Mutating an antibody Fv against a bacterial microcompartment protein

The target was a bacterial microcompartment domain-containing protein from Poribacteria bacterium.

Target sequence (residues written without a prefix): MPIRVEIINAPTEGTIRRLCRRMRFSDQREREEILSRRWGAVALIQGQVAEIFAAADRAEKAADVVIHEIVGACPQHVVVMAIFGDTAAVQAAVQAALEEGR

Starting Fv (heavy chain H:, light chain L:, each numbered sequentially): VH: EVQLVQSGAEVKKPGESLKISCQAFGYSLTKYPIEWIRQMPGQGLEWIGLIFALVSYLNYNENFKGQATLSADKSSSTAYLQWSSLKASDTAMYFCARHSPKKKGNAADQYWGQGTMVTVSS VL: DVVMTQTPLSLPVTPGEPASISCTSGQSLDFYGGNTHFHWYLQKPGQSPKLLIYKVSYRASGVPDRFSGSGSGTDFTLKISRVEAEDVGVYFCSQMMFSPFTFGQGTKLEIK

All structures and effects described here were predicted by a model rather than measured, so real binding may differ.

The first trial was L:M96H/L:M97A/L:S99A in CDR-L3. L:M96 and L:M97 made backbone hydrogen bonds to A88 and T87 at the start of a target helix, L:M97 also touched D86, and L:S99 grazed N9 and T87. The predicted outcome for binding was an improvement, and this became the parent, the best design so far. The backbone bonds survived, L:H96 took over packing against A88 from L:H37, and the L:A99 backbone bonded to T87. The loop probably fitted the helix more closely, though no single mutation could be credited.

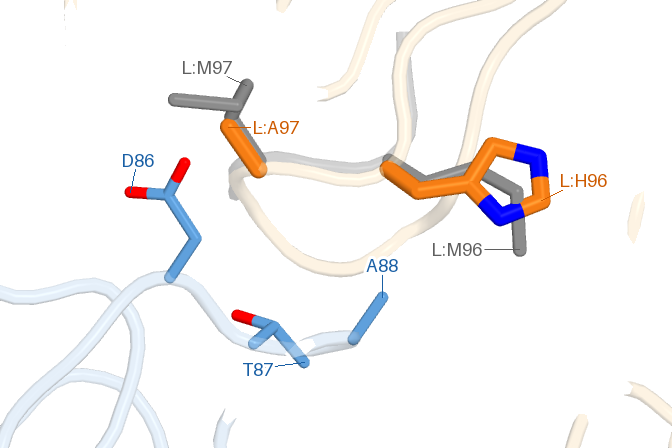
L:M97A and L:M96H near D86, T87 and A88, with old side chains gray, new ones orange and target residues blue. Each close-up shows one of several predicted models, with close polar atoms joined by dashes; a bond that most other predictions lack is treated as absent in the text.

Trial 2 was H:Y57T/L:F98L/L:F101S. In the parent, H:Y57 lay against I7, L:F98 against R38 and G40, and L:F101 against T87 and A88. The variant was predicted to bind much less strongly. The model could not place it reliably, perhaps because giving up three aromatic rings removed too much packing surface.

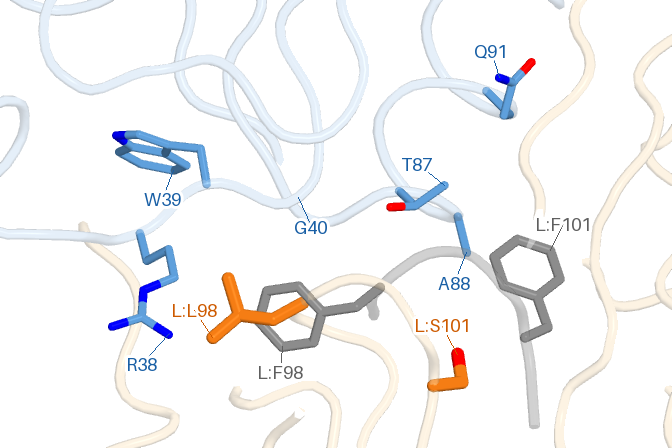
L:F98L and L:F101S with target R38, G40, T87 and A88.

Trial 3 made H:F52S alone, changing a CDR-H2 ring that rested on V94 and Q95 in the target helix. The computed binding call was a large loss. No dependable complex emerged, but a small polar serine presumably could not cover the hydrophobic V94 as phenylalanine had.

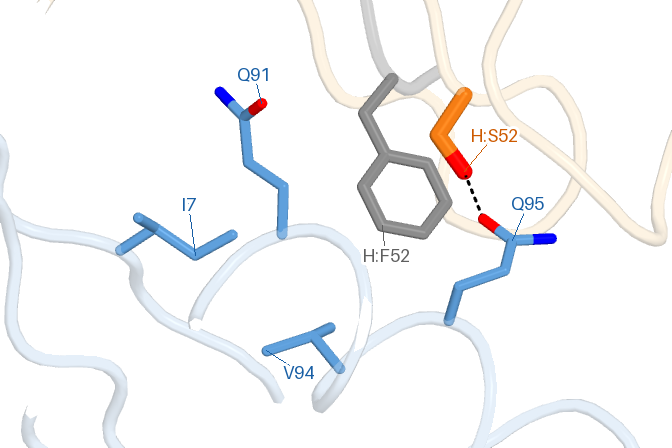
H:F52S beside target I7, Q91, V94 and Q95.

Trial 4 was H:K104Y/L:F31L/L:F101H. H:K104 only brushed D64, L:F31 in CDR-L1 sat among R37, W39, D64, G85 and D86, and L:F101 covered T87 and A88. In the model, the combination seemed to hurt binding. H:Y104 found no lasting partner, L:L31 kept only D64 and D86, and L:H101 traded its packing for a hydrogen bond to T87. L:H96 also stopped packing against A88. Thinner light chain packing was a plausible cause.

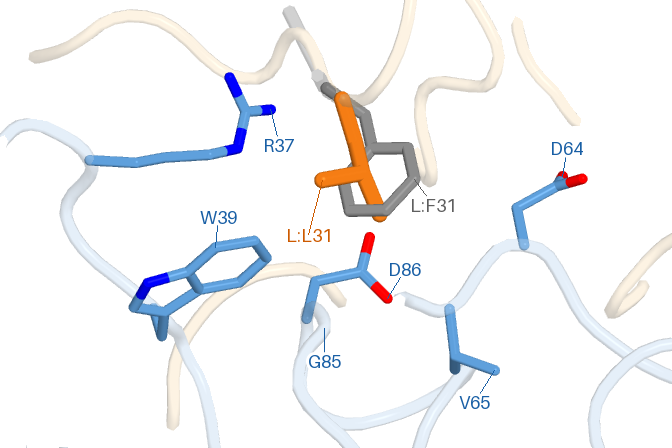
L:F31L among target R37, W39, D64, G85 and D86.

Trial 5, H:N59E/L:F98D/L:F101T, changed a residue at the edge of N9 along with the CDR-L3 rings over R38, G40, T87 and A88. The prediction made this a likely major setback. There was no trustworthy pose to inspect. Aspartate near R38 might look complementary, but any attraction apparently failed to offset the combined changes.

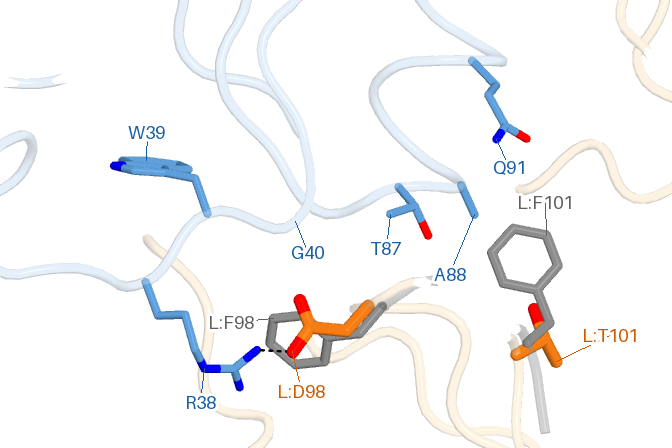
L:F98D and L:F101T with target R38, G40, T87 and A88.

Trial 6 made one change to the binder, L:A97K, where alanine touched D86 and held T87 through its backbone. The expected outcome for binding was a large improvement, and the variant became the parent. Lysine kept those contacts and added a salt bridge to D86. Because the hydrogen bonds came from the backbone, the side chain was probably free to pair with the acidic loop residue without disturbing them.

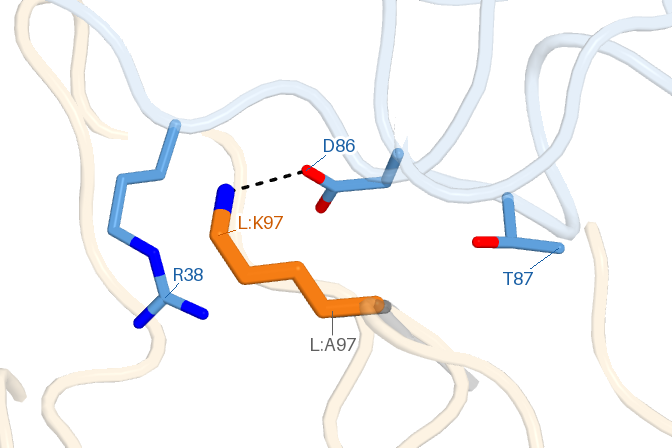
L:A97K beside target R38, D86 and T87.

Trial 7 was L:F31S/L:Y32L/L:F98L. In the new parent, L:F31 only skimmed R37, W39 and D86, L:Y32 leaned on E33 and R37, and L:F98 still covered R38 and G40. By the prediction, the variant probably bound less strongly. L:S31 hydrogen bonded to D86 and L:L32 spread over R37, W39 and D64 through V66, while L:L98 lost G40 and H:P33 left Q95. The new contacts may have reflected a shifted fit rather than a tighter one.

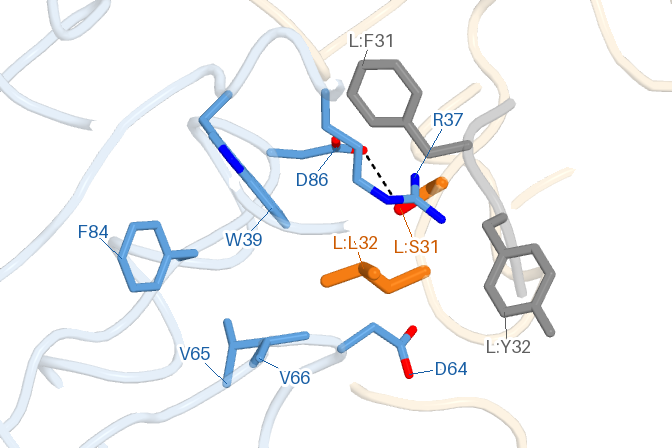
L:Y32L and L:F31S near target R37, W39, D64, V66 and D86, with the old binder overlaid on the new pose.

Trial 8 was H:L50R/H:K104Q/L:F31E. H:L50 met Q91, H:K104 now lay against A62 and A63, and L:F31 sat loosely by R37, W39 and D86. The modelled call against the target was a large loss. With no reliable placement, the cause stayed uncertain. Arginine may have crowded the helix, and glutamate may have been repelled by D86.

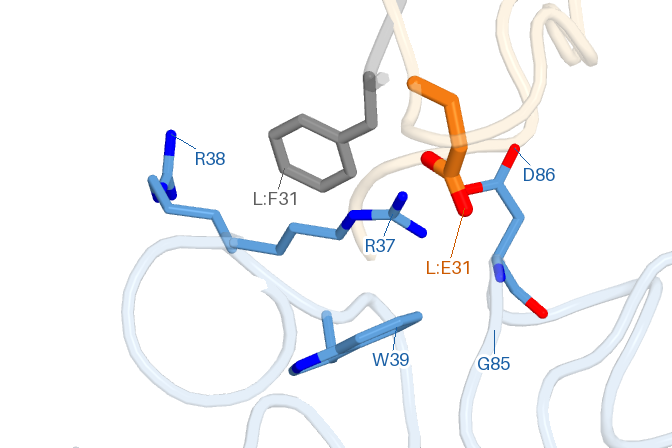
L:F31E near target R37, W39 and D86, with the variant overlaid on the parent's pose.

Trial 9 was H:Y57F/H:G105A/L:F31L. H:Y57 covered I7 and hydrogen bonded to N9 on a target strand, H:G105 grazed A62 and D64, and L:F31 had the same light contacts. These conservative mutations seemed to hurt predicted binding badly. H:F57 retained I7 but had no hydroxyl for N9, H:A105 made no stable contact, and L:L31 touched only D64. The missing hydrogen bond may have contributed, though the contacts did not fully explain so large a drop.

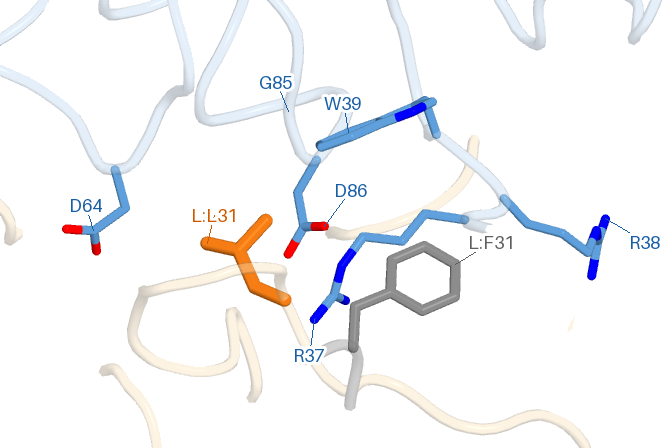
L:F31L with target R37, W39, D64 and D86.

Trial 10 was H:Y32F/L:F31H/L:H37F. H:Y32 rested on Q95, L:F31 bordered R37, W39 and D86, and L:H37 hydrogen bonded to D86 while touching A89. This was likely a severe setback, according to the model, which settled on no clear complex. One possibility was that a wholly nonpolar ring at light position 37 suited the charged D86 poorly.

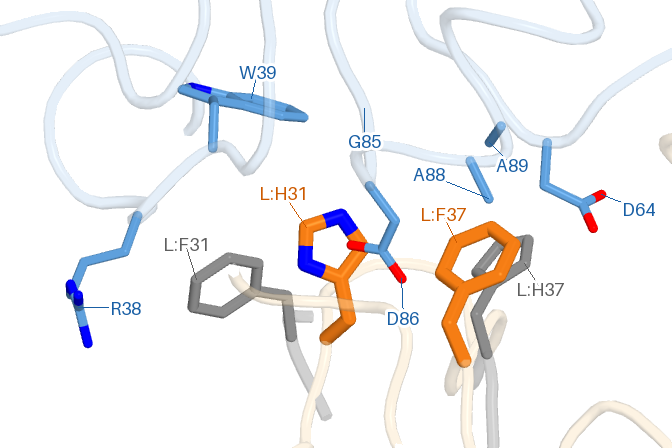
L:F31H and L:H37F near target W39, D86 and A89, with the variant overlaid on the parent's pose.

Trial 11, H:F52S/L:Y32D/L:F98K, replaced the rings lying on V94 and Q95, on E33 and R37, and on R38 and G40, respectively. The predicted outcome was a steep decline, with no credible pose. H:F52S had been damaging alone and may have been enough, although lysine beside R38 could have added charge repulsion.

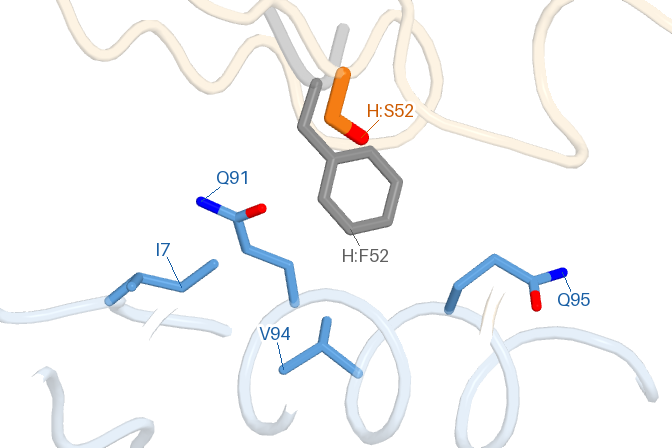
H:F52S near target Q91, V94 and Q95, with the variant overlaid on the parent's pose.

Trial 12, H:F52W, enlarged the ring over V94 and Q95. The variant was expected to bind less strongly. Tryptophan kept both contacts and reached I7 and Q91, but H:P33 lost Q95, H:L50 lost Q91 and H:L54 lost L98. The bigger ring probably propped its neighbors away from the helix, so that its own extra contacts came at their expense.

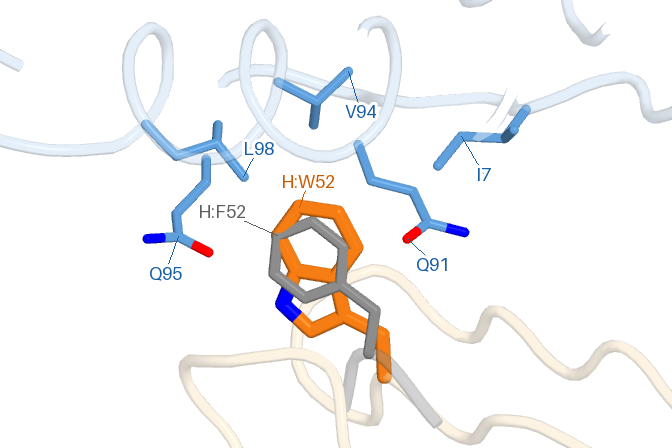
H:F52W among target I7, Q91, V94, Q95 and L98.

Trial 13 repeated H:F52S alone, removing the ring on V94 and Q95 from a parent that now carried L:K97. The computed call was again a large loss. This time there was a pose, in which H:S52 and the backbones of H:T30 and H:K31 hydrogen bonded to Q95. However, serine missed V94, H:Y32 left Q95 and H:V55 left V5. Surface hydrogen bonds compete with water, which may be why they were a poor substitute for hydrophobic packing.

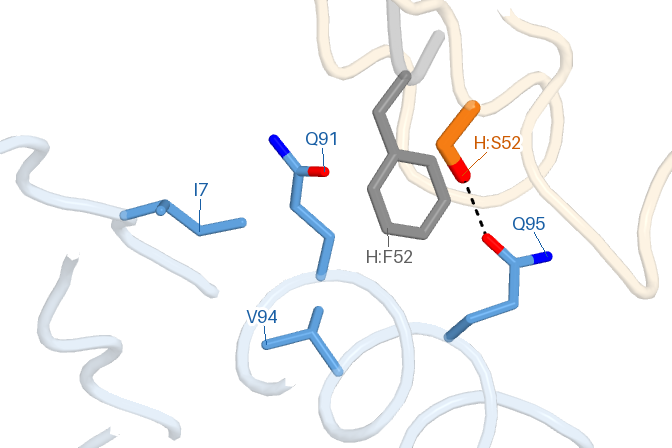
H:F52S with target I7, Q91, V94 and Q95.

Trial 14 was L:Y32P, at the CDR-L1 tyrosine lying against E33 and R37. It seemed to make little difference to predicted binding, and the parent was retained. Proline gave up E33 but stayed against R37 and bonded to it through the backbone, while L:F31 settled onto W39. These changes may have roughly cancelled out.

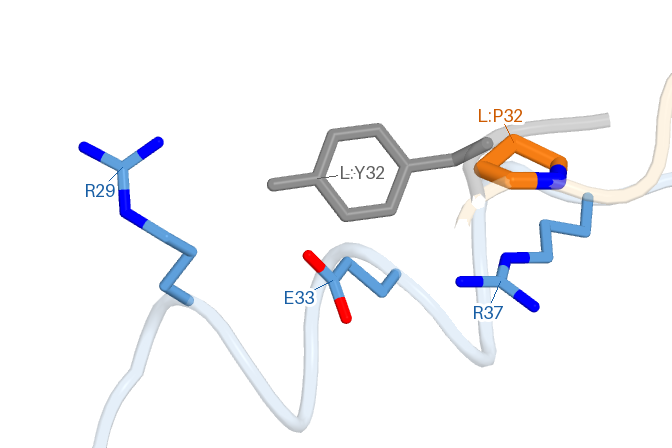
L:Y32P beside target R29, E33 and R37.

Trial 15 was L:Y32P/L:H37Q/L:F98Y. L:Y32 touched E33 and R37, L:H37 bonded to D86 and met A89, and L:F98 lay over R38 and G40. The model rated this a likely improvement, and it became the parent. L:Y98 kept the ring contacts and added a hydrogen bond to the R38 backbone. L:P32 stayed on R37, and L:Q37 touched D86 without the former hydrogen bond. Nearby, L:F31 gained packing against W39 and L:N35 a backbone bond to D64. Since proline alone had been neutral, the new hydroxyl was an attractive explanation, but its effect was not separated from that of L:H37Q or the combination.

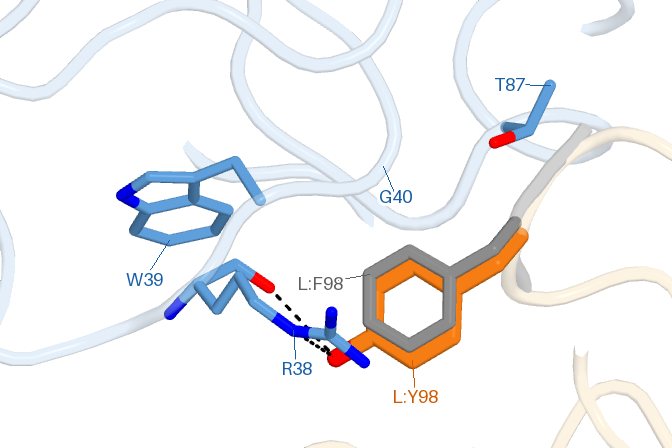
L:F98Y with target R38, W39, G40 and T87.

Trial 16 was H:K31Y/H:Y57L/L:K55Y. H:K31 scarcely reached Q95, H:Y57 lay across I7, N9 and Q91 with a hydrogen bond to N9, and L:K55 in CDR-L2 formed a salt bridge with D64. The modelled outcome for binding was a sharp decline. The variant could not be positioned with confidence, plausibly because it gave up both the tyrosine on the strand and a charge pair.

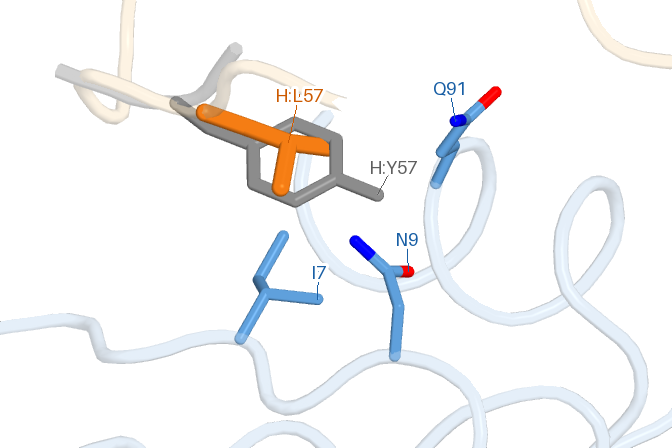
H:Y57L beside target I7, N9 and Q91.

Trial 17 was H:Y32V/H:P33S/H:K102N. H:Y32 and H:P33 in CDR-H1 both pressed against Q95, and H:K102 in CDR-H3 touched E99. The variant was predicted to bind far less strongly, and no convincing pose remained. Smaller side chains may have uncovered this end of the helix, and losing proline may have loosened the loop.

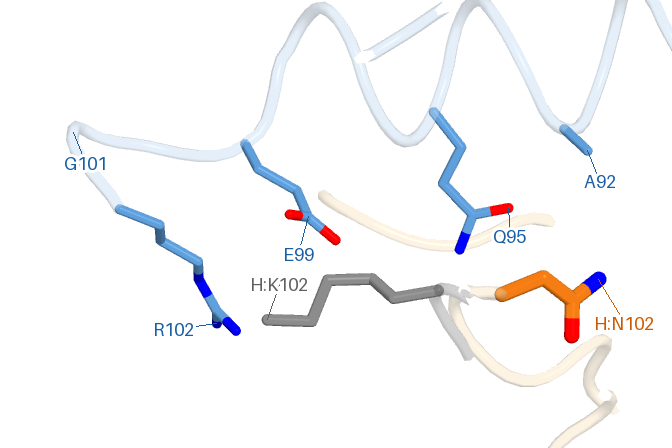
H:K102N near target Q95, E99 and R102.

The best design overall came from trial 15 and was predicted to bind far better than the start. It carried L:Y32P/L:H37Q/L:M96H/L:M97K/L:F98Y/L:S99A, with the heavy chain unchanged.

Final sequence: VH: EVQLVQSGAEVKKPGESLKISCQAFGYSLTKYPIEWIRQMPGQGLEWIGLIFALVSYLNYNENFKGQATLSADKSSSTAYLQWSSLKASDTAMYFCARHSPKKKGNAADQYWGQGTMVTVSS VL: DVVMTQTPLSLPVTPGEPASISCTSGQSLDFPGGNTQFHWYLQKPGQSPKLLIYKVSYRASGVPDRFSGSGSGTDFTLKISRVEAEDVGVYFCSQHKYAPFTFGQGTKLEIK

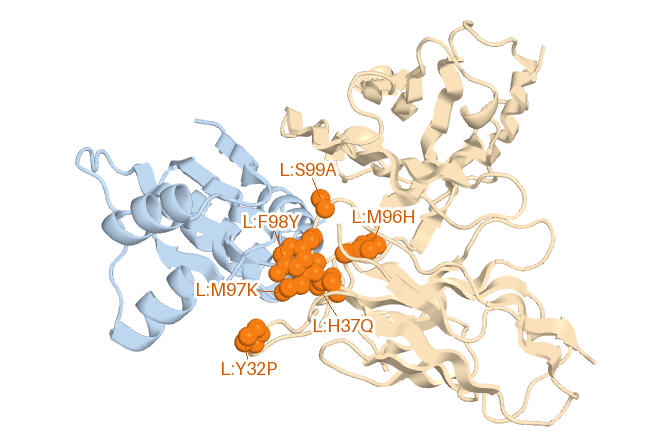
The final complex, with the target pale blue, the binder pale orange and side chains that differ from the start shown as orange spheres.

Against this target, the predictions favored a CDR-L3 backbone hydrogen bonded to T87 and A88, with L:K97 pairing with D86 as the clearest single gain. They also favored an aromatic ring over R38 and G40, L:Y98 in the best design, and L:F101 over T87 and A88. L:K55 and L:N35 supplied charged and polar partners for D64, while light position 32 accepted either tyrosine or proline. On the heavy chain, V94 and Q95 were best served by H:F52, with serine apparently too small and tryptophan too large. H:Y57 offered a ring for I7 and a hydroxyl for N9, and H:Y32 and H:P33 covered Q95.

The predictions argued against resizing H:F52 and against replacing H:Y57, L:F31 or L:F101, although those three were only changed alongside other mutations. In general, they disfavored trading aromatic packing for small or polar side chains, and favored adding a salt bridge or hydrogen bond while that packing stayed in place.